A minibinder for a carboxymuconolactone decarboxylase-like protein

The target was a carboxymuconolactone decarboxylase-like domain-containing protein from the Terrabacteria group.

Target sequence: MKERINLYQTAPEAVKLMLQFEEYKNTTGFDPKLIELIKIRSSQINKCAYCLDMHTKDARAIGETEQRIYCLNAWRESPFYNDAERAALELTEAVTSISTNGVPNHVYEFVRKHFDEKQFVDLIVLINTINSWNRLAISVSNVPGQYKPVTQQ

Starting binder sequence: SEFMKILAEIVEVVLKNAPNREMFRYMYQLEKLLEKGDEKKARKFLKMLLKSEHFKESFLKFSKEHGIDKIVEKLIKLAYKQ

Modelled complex:
Amino acid sequence: MKERINLYQTAPEAVKLMLQFEEYKNTTGFDPKLIELIKIRSSQINKCAYCLDMHTKDARAIGETEQRIYCLNAWRESPFYNDAERAALELTEAVTSISTNGVPNHVYEFVRKHFDEKQFVDLIVLINTINSWNRLAISVSNVPGQYKPVTQQ
Amino acid sequence: SEFMKILAEIVEVVLKNAPNREMFRYMYQLEKLLEKGDEKKARKFLKMLLKSEHFKESFLKFSKEHGIDKIVEKLIKLAYKQ
Repeated sequence: MKERINLYQTAPEAVKLMLQFEEYKNTTGFDPKLIELIKIRSSQINKCAYCLDMHTKDARAIGETEQRIYCLNAWRESPFYNDAERAALELTEAVTSISTNGVPNHVYEFVRKHFDEKQFVDLIVLINTINSWNRLAISVSNVPGQYKPVTQQ
Repeated sequence: SEFMKILAEIVEVVLKNAPNREMFRYMYQLEKLLEKGDEKKARKFLKMLLKSEHFKESFLKFSKEHGIDKIVEKLIKLAYKQ
């Protein structure tokens, strides 16, 4: 497999914009494990292998379990996720596939039981960010496998 | 400071020529620390990156390919001097 374009050499300003959007996560106060679940779930839906390789590794590096990752694409059938995580996953699916049904009222209401108005917007920004990375990675055929998380102590 | 000046030069070269997302992300993080003038955190972050053999090998390879190997060697020396 071979990349179509070296994104970072071709359009570094675009990559800097994407990194600025990714940094929004630092304003949210969300558990990093929740953020990685959102990233993995969007990447599953969009079938982005590069982002799946990266974010499953990042999730494992911060203590996420293999079983929660393995079952994530069937999360509704699994008892492994708490109600806040399930609400975030519901919104992730709705926003990732937004042209299908928008964000239905029952999804909005479920999310608002666990997240206030600002947090609802924060979740949307996080979902948009990973979807944008998915689109870039797929469009330039980024090759998965080489990424290694830097150890953090 | 000499460390921060040299780091700024290297970061600029890497951000213009980065071979992959990892290298770009790390140098962007260092650029932000440079903008804040936070030398202590910049040193700590660079030392953490250098502990990764994967990063270190990629960084040194990049430095040779772009003719900055000597200034990168000086940066590494300065990072561990304090």

All structures and binding effects below come from computer prediction, and none was measured.

Variant 1. With tyrosine 26 to histidine and tyrosine 28 to tryptophan in the binder's second helix, the modelled complex appeared as stable as with the starting design. Neither binder had a reliable placement on the target, so contacts could not be compared. The starting design remained the best design so far.

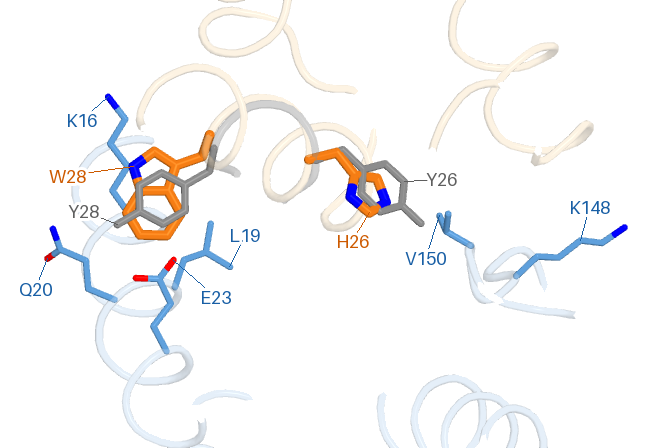
Tyrosine 28 to tryptophan and tyrosine 26 to histidine, with old side chains gray, new ones orange and target residues, including Lys16, Leu19 and Val150, blue. In every panel, a dashed line is a polar contact in that particular model; the description keeps to bonds found in a majority of the models.

Variant 2. The arginine 21 to glutamine variant was predicted to bind about as well as the starting design. Gln21, in helix 2, lay against the target's Tyr8 and Tyr50 and hydrogen-bonded to both. These contacts brought no clear gain, and the mutation was not kept.

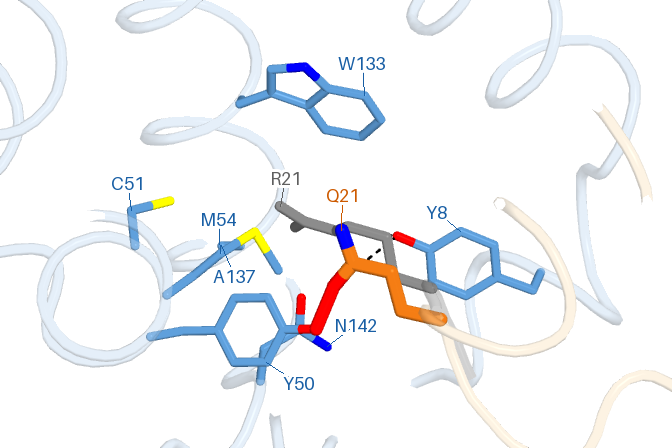
Arginine 21 to glutamine, with target Tyr8, Tyr50 and Trp133.

Variant 3. Histidine 54 to leucine, in helix 4, was likely a setback and was dropped. Leucine cannot form histidine's side-chain hydrogen bonds, but with the binding geometry uncertain, the cause stayed open.

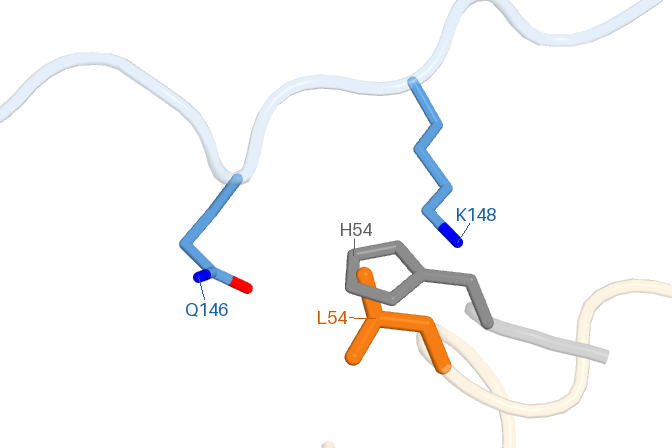
Histidine 54 to leucine, with target Gln146 and Lys148.

Variant 4. In silico, arginine 21 to glutamate, glutamate 31 to leucine and lysine 32 to histidine together lowered affinity. All three altered the charge of helix 2, yet no dependable contacts pointed to any one of them. None was kept.

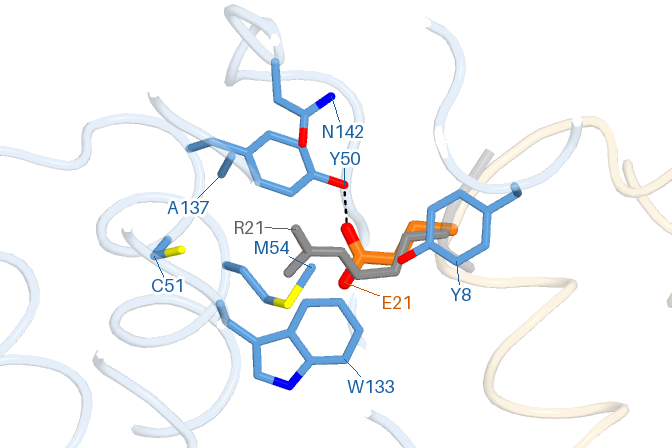
Arginine 21 to glutamate, with target Tyr8, Met54 and Trp133.

Variant 5. Carrying glutamate 31 to methionine, the modelled complex appeared less stable than with the starting design. As in variant 4, a hydrophobic side chain replaced this acid, hinting that the charge was useful, though no settled binding mode showed why. Glu31 stayed.

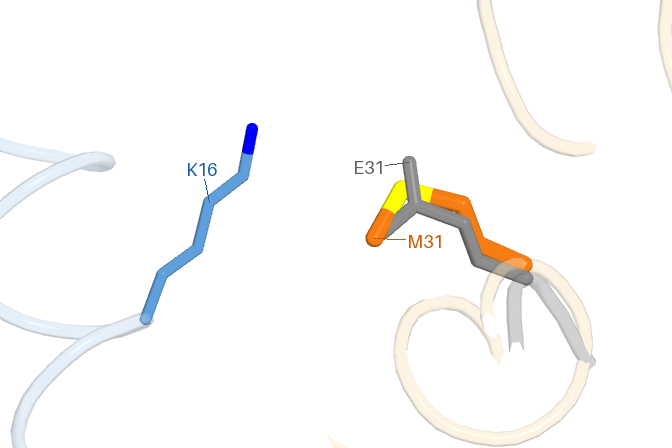
Glutamate 31 to methionine, with target Lys16.

Variant 6. The variant combining asparagine 20 to tyrosine, phenylalanine 24 to tryptophan and arginine 25 to phenylalanine was predicted to bind worse. Extra aromatic bulk in helix 2 and the preceding loop still left the binder's position unresolved, and the set was discarded.

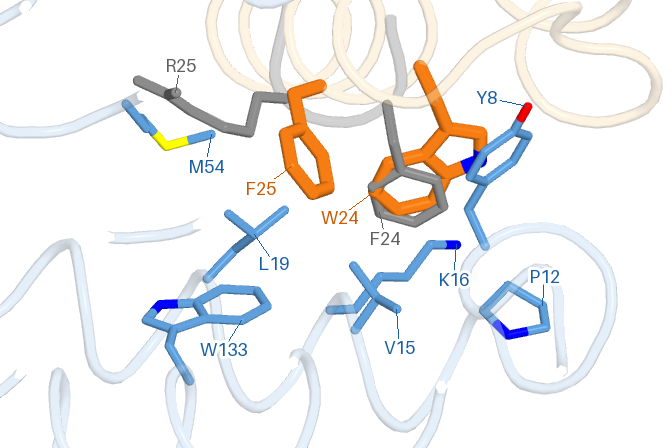
Phenylalanine 24 to tryptophan and arginine 25 to phenylalanine, with target Tyr8, Val15 and Leu19.

Variant 7. Lysine 32 to histidine, now alone, was likely a step backward. It traded a long, positive side chain for a shorter, mostly neutral ring, but there were no trustworthy contacts to explain the loss. Lys32 stayed.

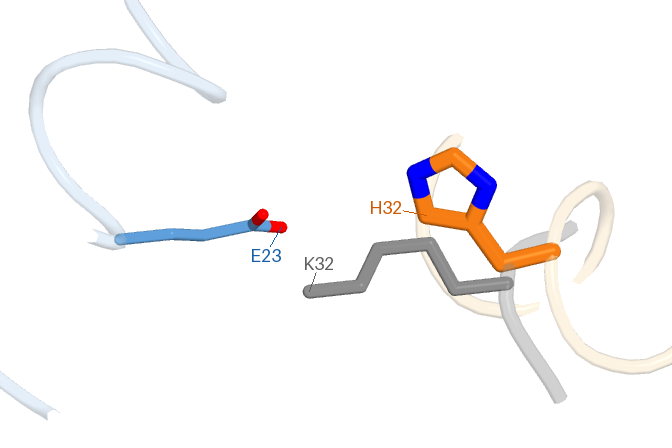
Lysine 32 to histidine, with target Glu23.

Variant 8. Asparagine 17 to glutamate, in helix 1, together with phenylalanine 24 to valine was computed to lower affinity. One added a charge and the other removed an aromatic ring. With the docking still uncertain, their effects could not be separated, and both were dropped.

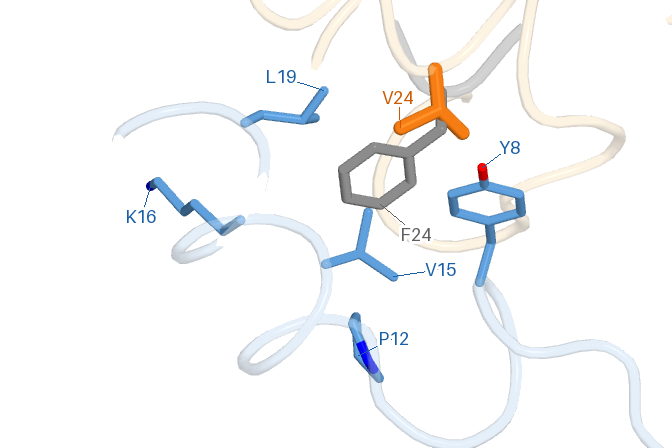
Phenylalanine 24 to valine, with target Tyr8, Pro12 and Val15.

Variant 9. With arginine 21 to tyrosine, the modelled complex appeared far more stable than with the starting design. The binder now had a well-defined position, with Tyr21 nestled against the target's Tyr8, Leu19, Met54 and Trp133. This largely hydrophobic patch probably suits an aromatic ring better than charged arginine or glutamate, or the smaller, polar glutamine. This became the best design so far.

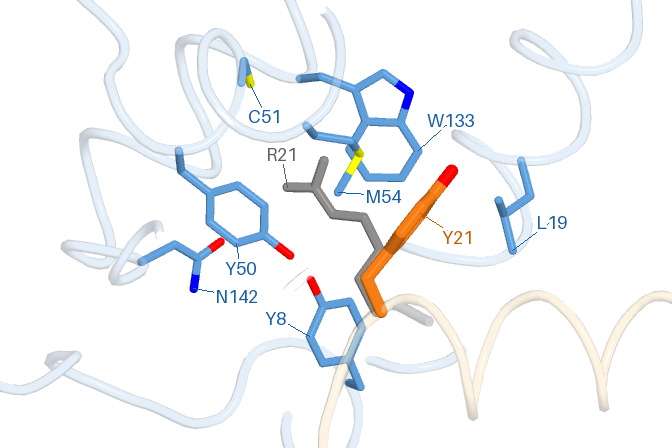
Arginine 21 to tyrosine, with target Tyr8, Leu19, Met54 and Trp133.

Variant 10. The variant with glutamate 22 to asparagine and tyrosine 26 to histidine was predicted to bind about as well as variant 9. In helix 2, Asn22 kept glutamate's contact with target Tyr147, reached Val150 and hydrogen-bonded to the Lys148 backbone. Binder Arg25 also gained a hydrogen bond to target Tyr147.

However, His26 only grazed target Val150, where tyrosine had rested, and the backbone of binder Asn17 and Ala18 lost its hydrogen bonds to target Gln9 and Asn6. Gains and losses may have cancelled, and the pair was not kept.

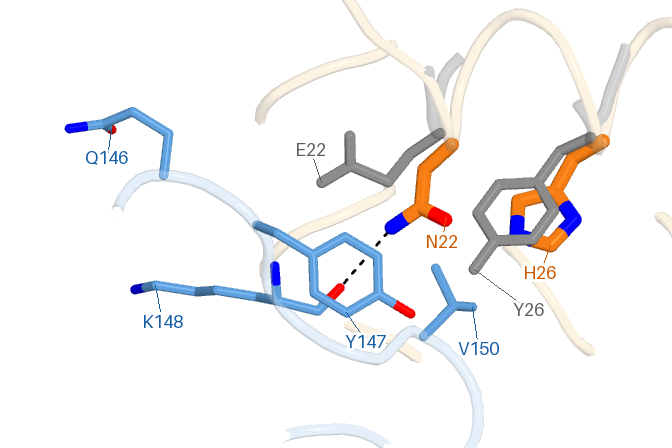
Glutamate 22 to asparagine and tyrosine 26 to histidine, with target Tyr147, Lys148 and Val150.

Variant 11. Alanine 18 to histidine, phenylalanine 24 to glutamine and methionine 48 to histidine were likely a major setback. The binder lost its defined position. Before, Phe24 had covered the target's Tyr8, Pro12, Val15, Lys16 and Leu19, the loop residue Ala18 had made backbone hydrogen bonds to target Asn6 and Gln9, and Met48 in helix 3 had only brushed target Val150. Putting a polar amide on that broad, greasy surface was a plausible but unisolated cause. All three were discarded.

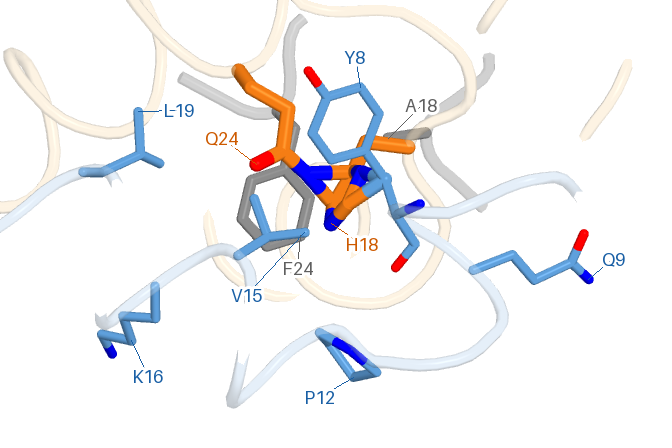
Phenylalanine 24 to glutamine and alanine 18 to histidine, with target Tyr8, Gln9 and Leu19.

Variant 12. In silico, tyrosine 26 to histidine alone left affinity about unchanged. Histidine leaned on target Val150 as tyrosine had, suggesting that either ring could serve. Variant 9 remained the best design so far.

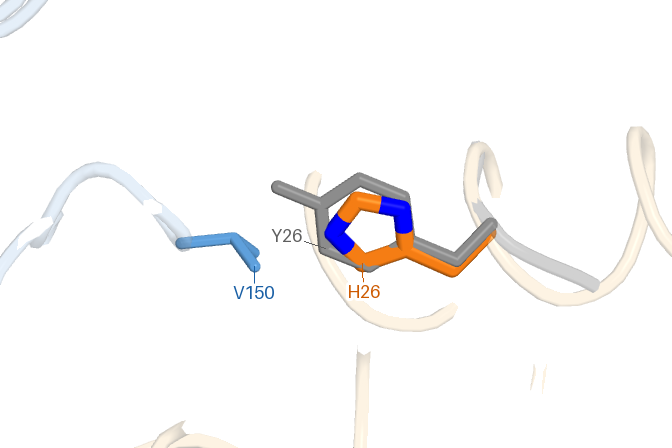
Tyrosine 26 to histidine, with target Val150.

Variant 13. Carrying glutamate 22 to asparagine and phenylalanine 45 to lysine, the modelled complex appeared more stable than with variant 9. Asn22 again added the Val150 contact and the Lys148 backbone hydrogen bond on the target, where its amide can act as a donor. Binder Arg25 bonded to target Tyr147 and binder Phe55 met target Val150, while the backbone bonds from binder Asn17 and Ala18 were again lost.

Position 45, in helix 3, had no lasting target contact before or after. Since Asn22 had brought no net gain in variant 10, the credit belonged to the pair. This became the best design so far.

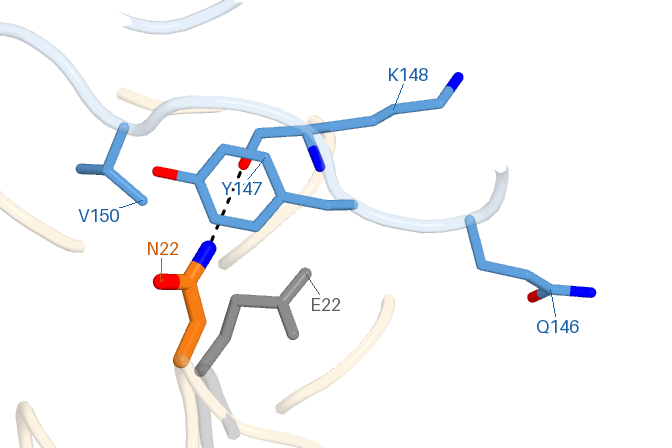
Glutamate 22 to asparagine, with target Tyr147, Lys148 and Val150.

Variant 14. The variant with alanine 18 to lysine, asparagine 22 to histidine and phenylalanine 24 to serine was predicted to bind far worse than variant 13. It could no longer be placed reliably. Ala18 had been only marginally in contact, but Asn22 had held the target's Tyr147–Val150 loop, and serine could hardly replace the broad packing of Phe24. As in variant 11, losing that ring was a suspect, though not tested alone. None was kept.

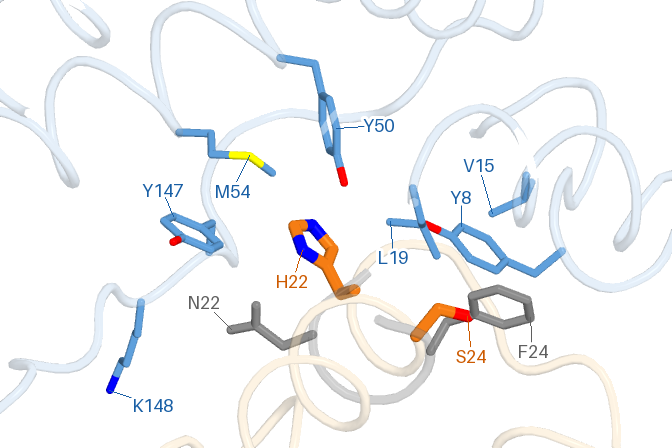
Phenylalanine 24 to serine and asparagine 22 to histidine, with target Tyr8, Leu19 and Tyr147.

Variant 15. Tyrosine 28 to isoleucine was likely a severe setback. Isoleucine still lay against the target's Lys16 and Leu19 but lost tyrosine's hydrogen bond to Gln20. The shorter, branched side chain probably covered too little of this target helix, and it was dropped.

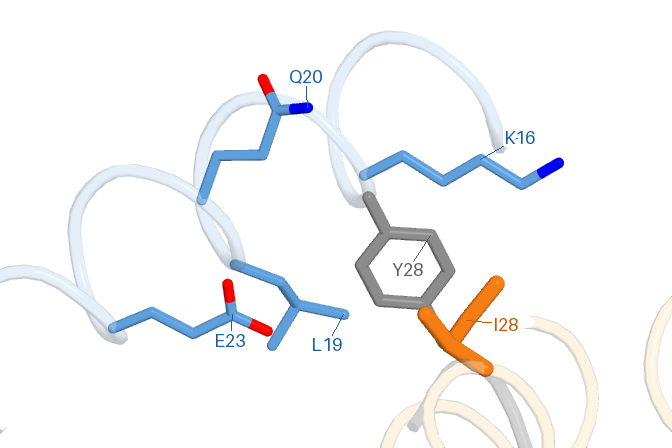
Tyrosine 28 to isoleucine, with target Lys16, Leu19 and Gln20.

Variant 16. Asparagine 17 to aspartate, glutamate 31 to aspartate and phenylalanine 55 to valine were computed to lower affinity sharply. Asp17 turned a faint contact with target Gln9 into packing and a hydrogen bond, and binder Lys32 gained contact with target Glu23. But Asp31 lost glutamate's salt bridge to target Lys16, Val55 in helix 4 no longer held target Val150, and binder Tyr28 lost its bond to target Gln20. The shortened side chains probably cost more than was gained, and variant 13 remained the best design so far.

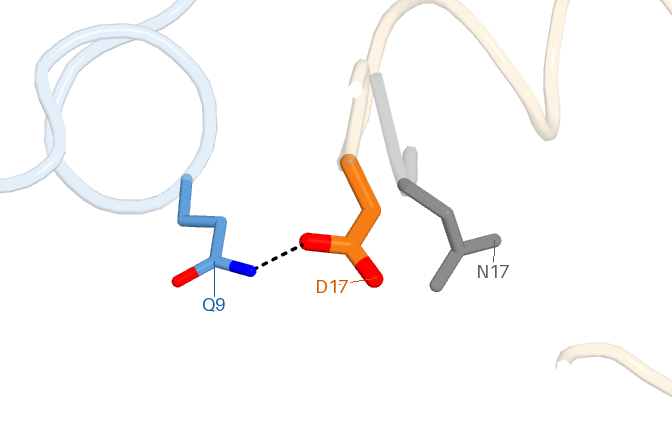
Asparagine 17 to aspartate, with target Gln9.

Variant 17. With proline 19 to leucine, asparagine 20 to glutamate and tyrosine 28 to tryptophan, the modelled complex appeared more stable than with variant 13. In the binder's loop, where proline had made no consistent contact, Leu19 rested on target Gln9 and formed a backbone hydrogen bond to target Asn6. Freeing the backbone NH that proline lacks may have helped. Glu20, like asparagine, only skimmed target Tyr8.

Trp28 gave up the hydrogen bond to target Gln20 but spread across the target's Lys16, Leu19, Gln20 and Glu23, suggesting that coverage mattered more than that bond. No mutation could be credited alone, and all three were kept.

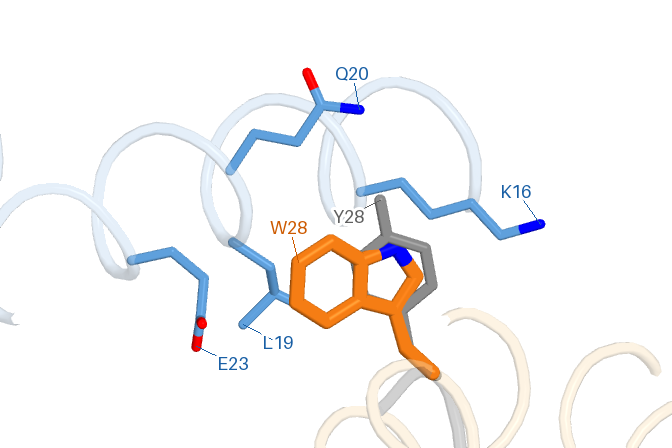
Tyrosine 28 to tryptophan, with target Lys16, Leu19, Gln20 and Glu23.

Variant 17 was the best design overall, predicted to bind far better than the start. It combined the mutations of variants 9, 13 and 17.

Final binder sequence: SEFMKILAEIVEVVLKNALEYNMFRYMWQLEKLLEKGDEKKARKKLKMLLKSEHFKESFLKFSKEHGIDKIVEKLIKLAYKQ

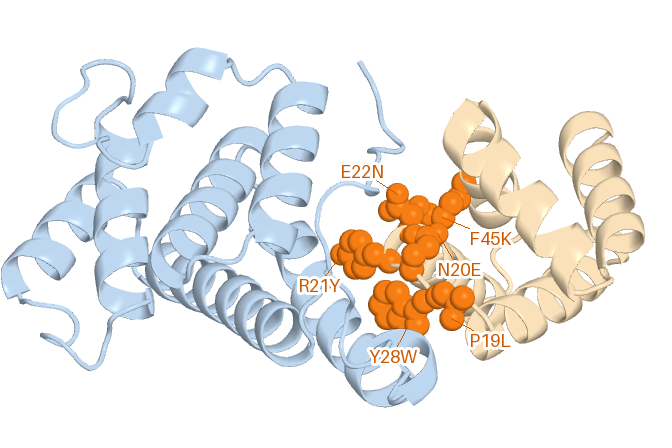
The final complex, with the target pale blue, the binder pale orange and side chains that differ from the start as orange spheres.

For this target, the predictions favor a binder helix presenting aromatic side chains: tyrosine at 21 against target Tyr8, Leu19, Met54 and Trp133, phenylalanine at 24 across the surface from Tyr8 to Leu19, and a large ring at 28 along Lys16 to Glu23. Beside these, binder Glu31 and Lys32 pair with target Lys16 and Glu23, and the backbone of binder residues 16–19 hydrogen-bonds to target Gln9 and Asn6. The target's Tyr147–Val150 loop takes hydrogen bonds from binder Asn22, Arg25 and His54, and ring packing from positions 26, 54 and 55.

The predictions disfavor charged or small polar residues at 21, isoleucine at 28, and replacing Glu31 with methionine, Lys32 with histidine or His54 with leucine, although those last three were tested before the binder had a defined position. On evidence from combined mutations only, they also disfavor replacing Phe24 and shortening the side chains at 31 and 55.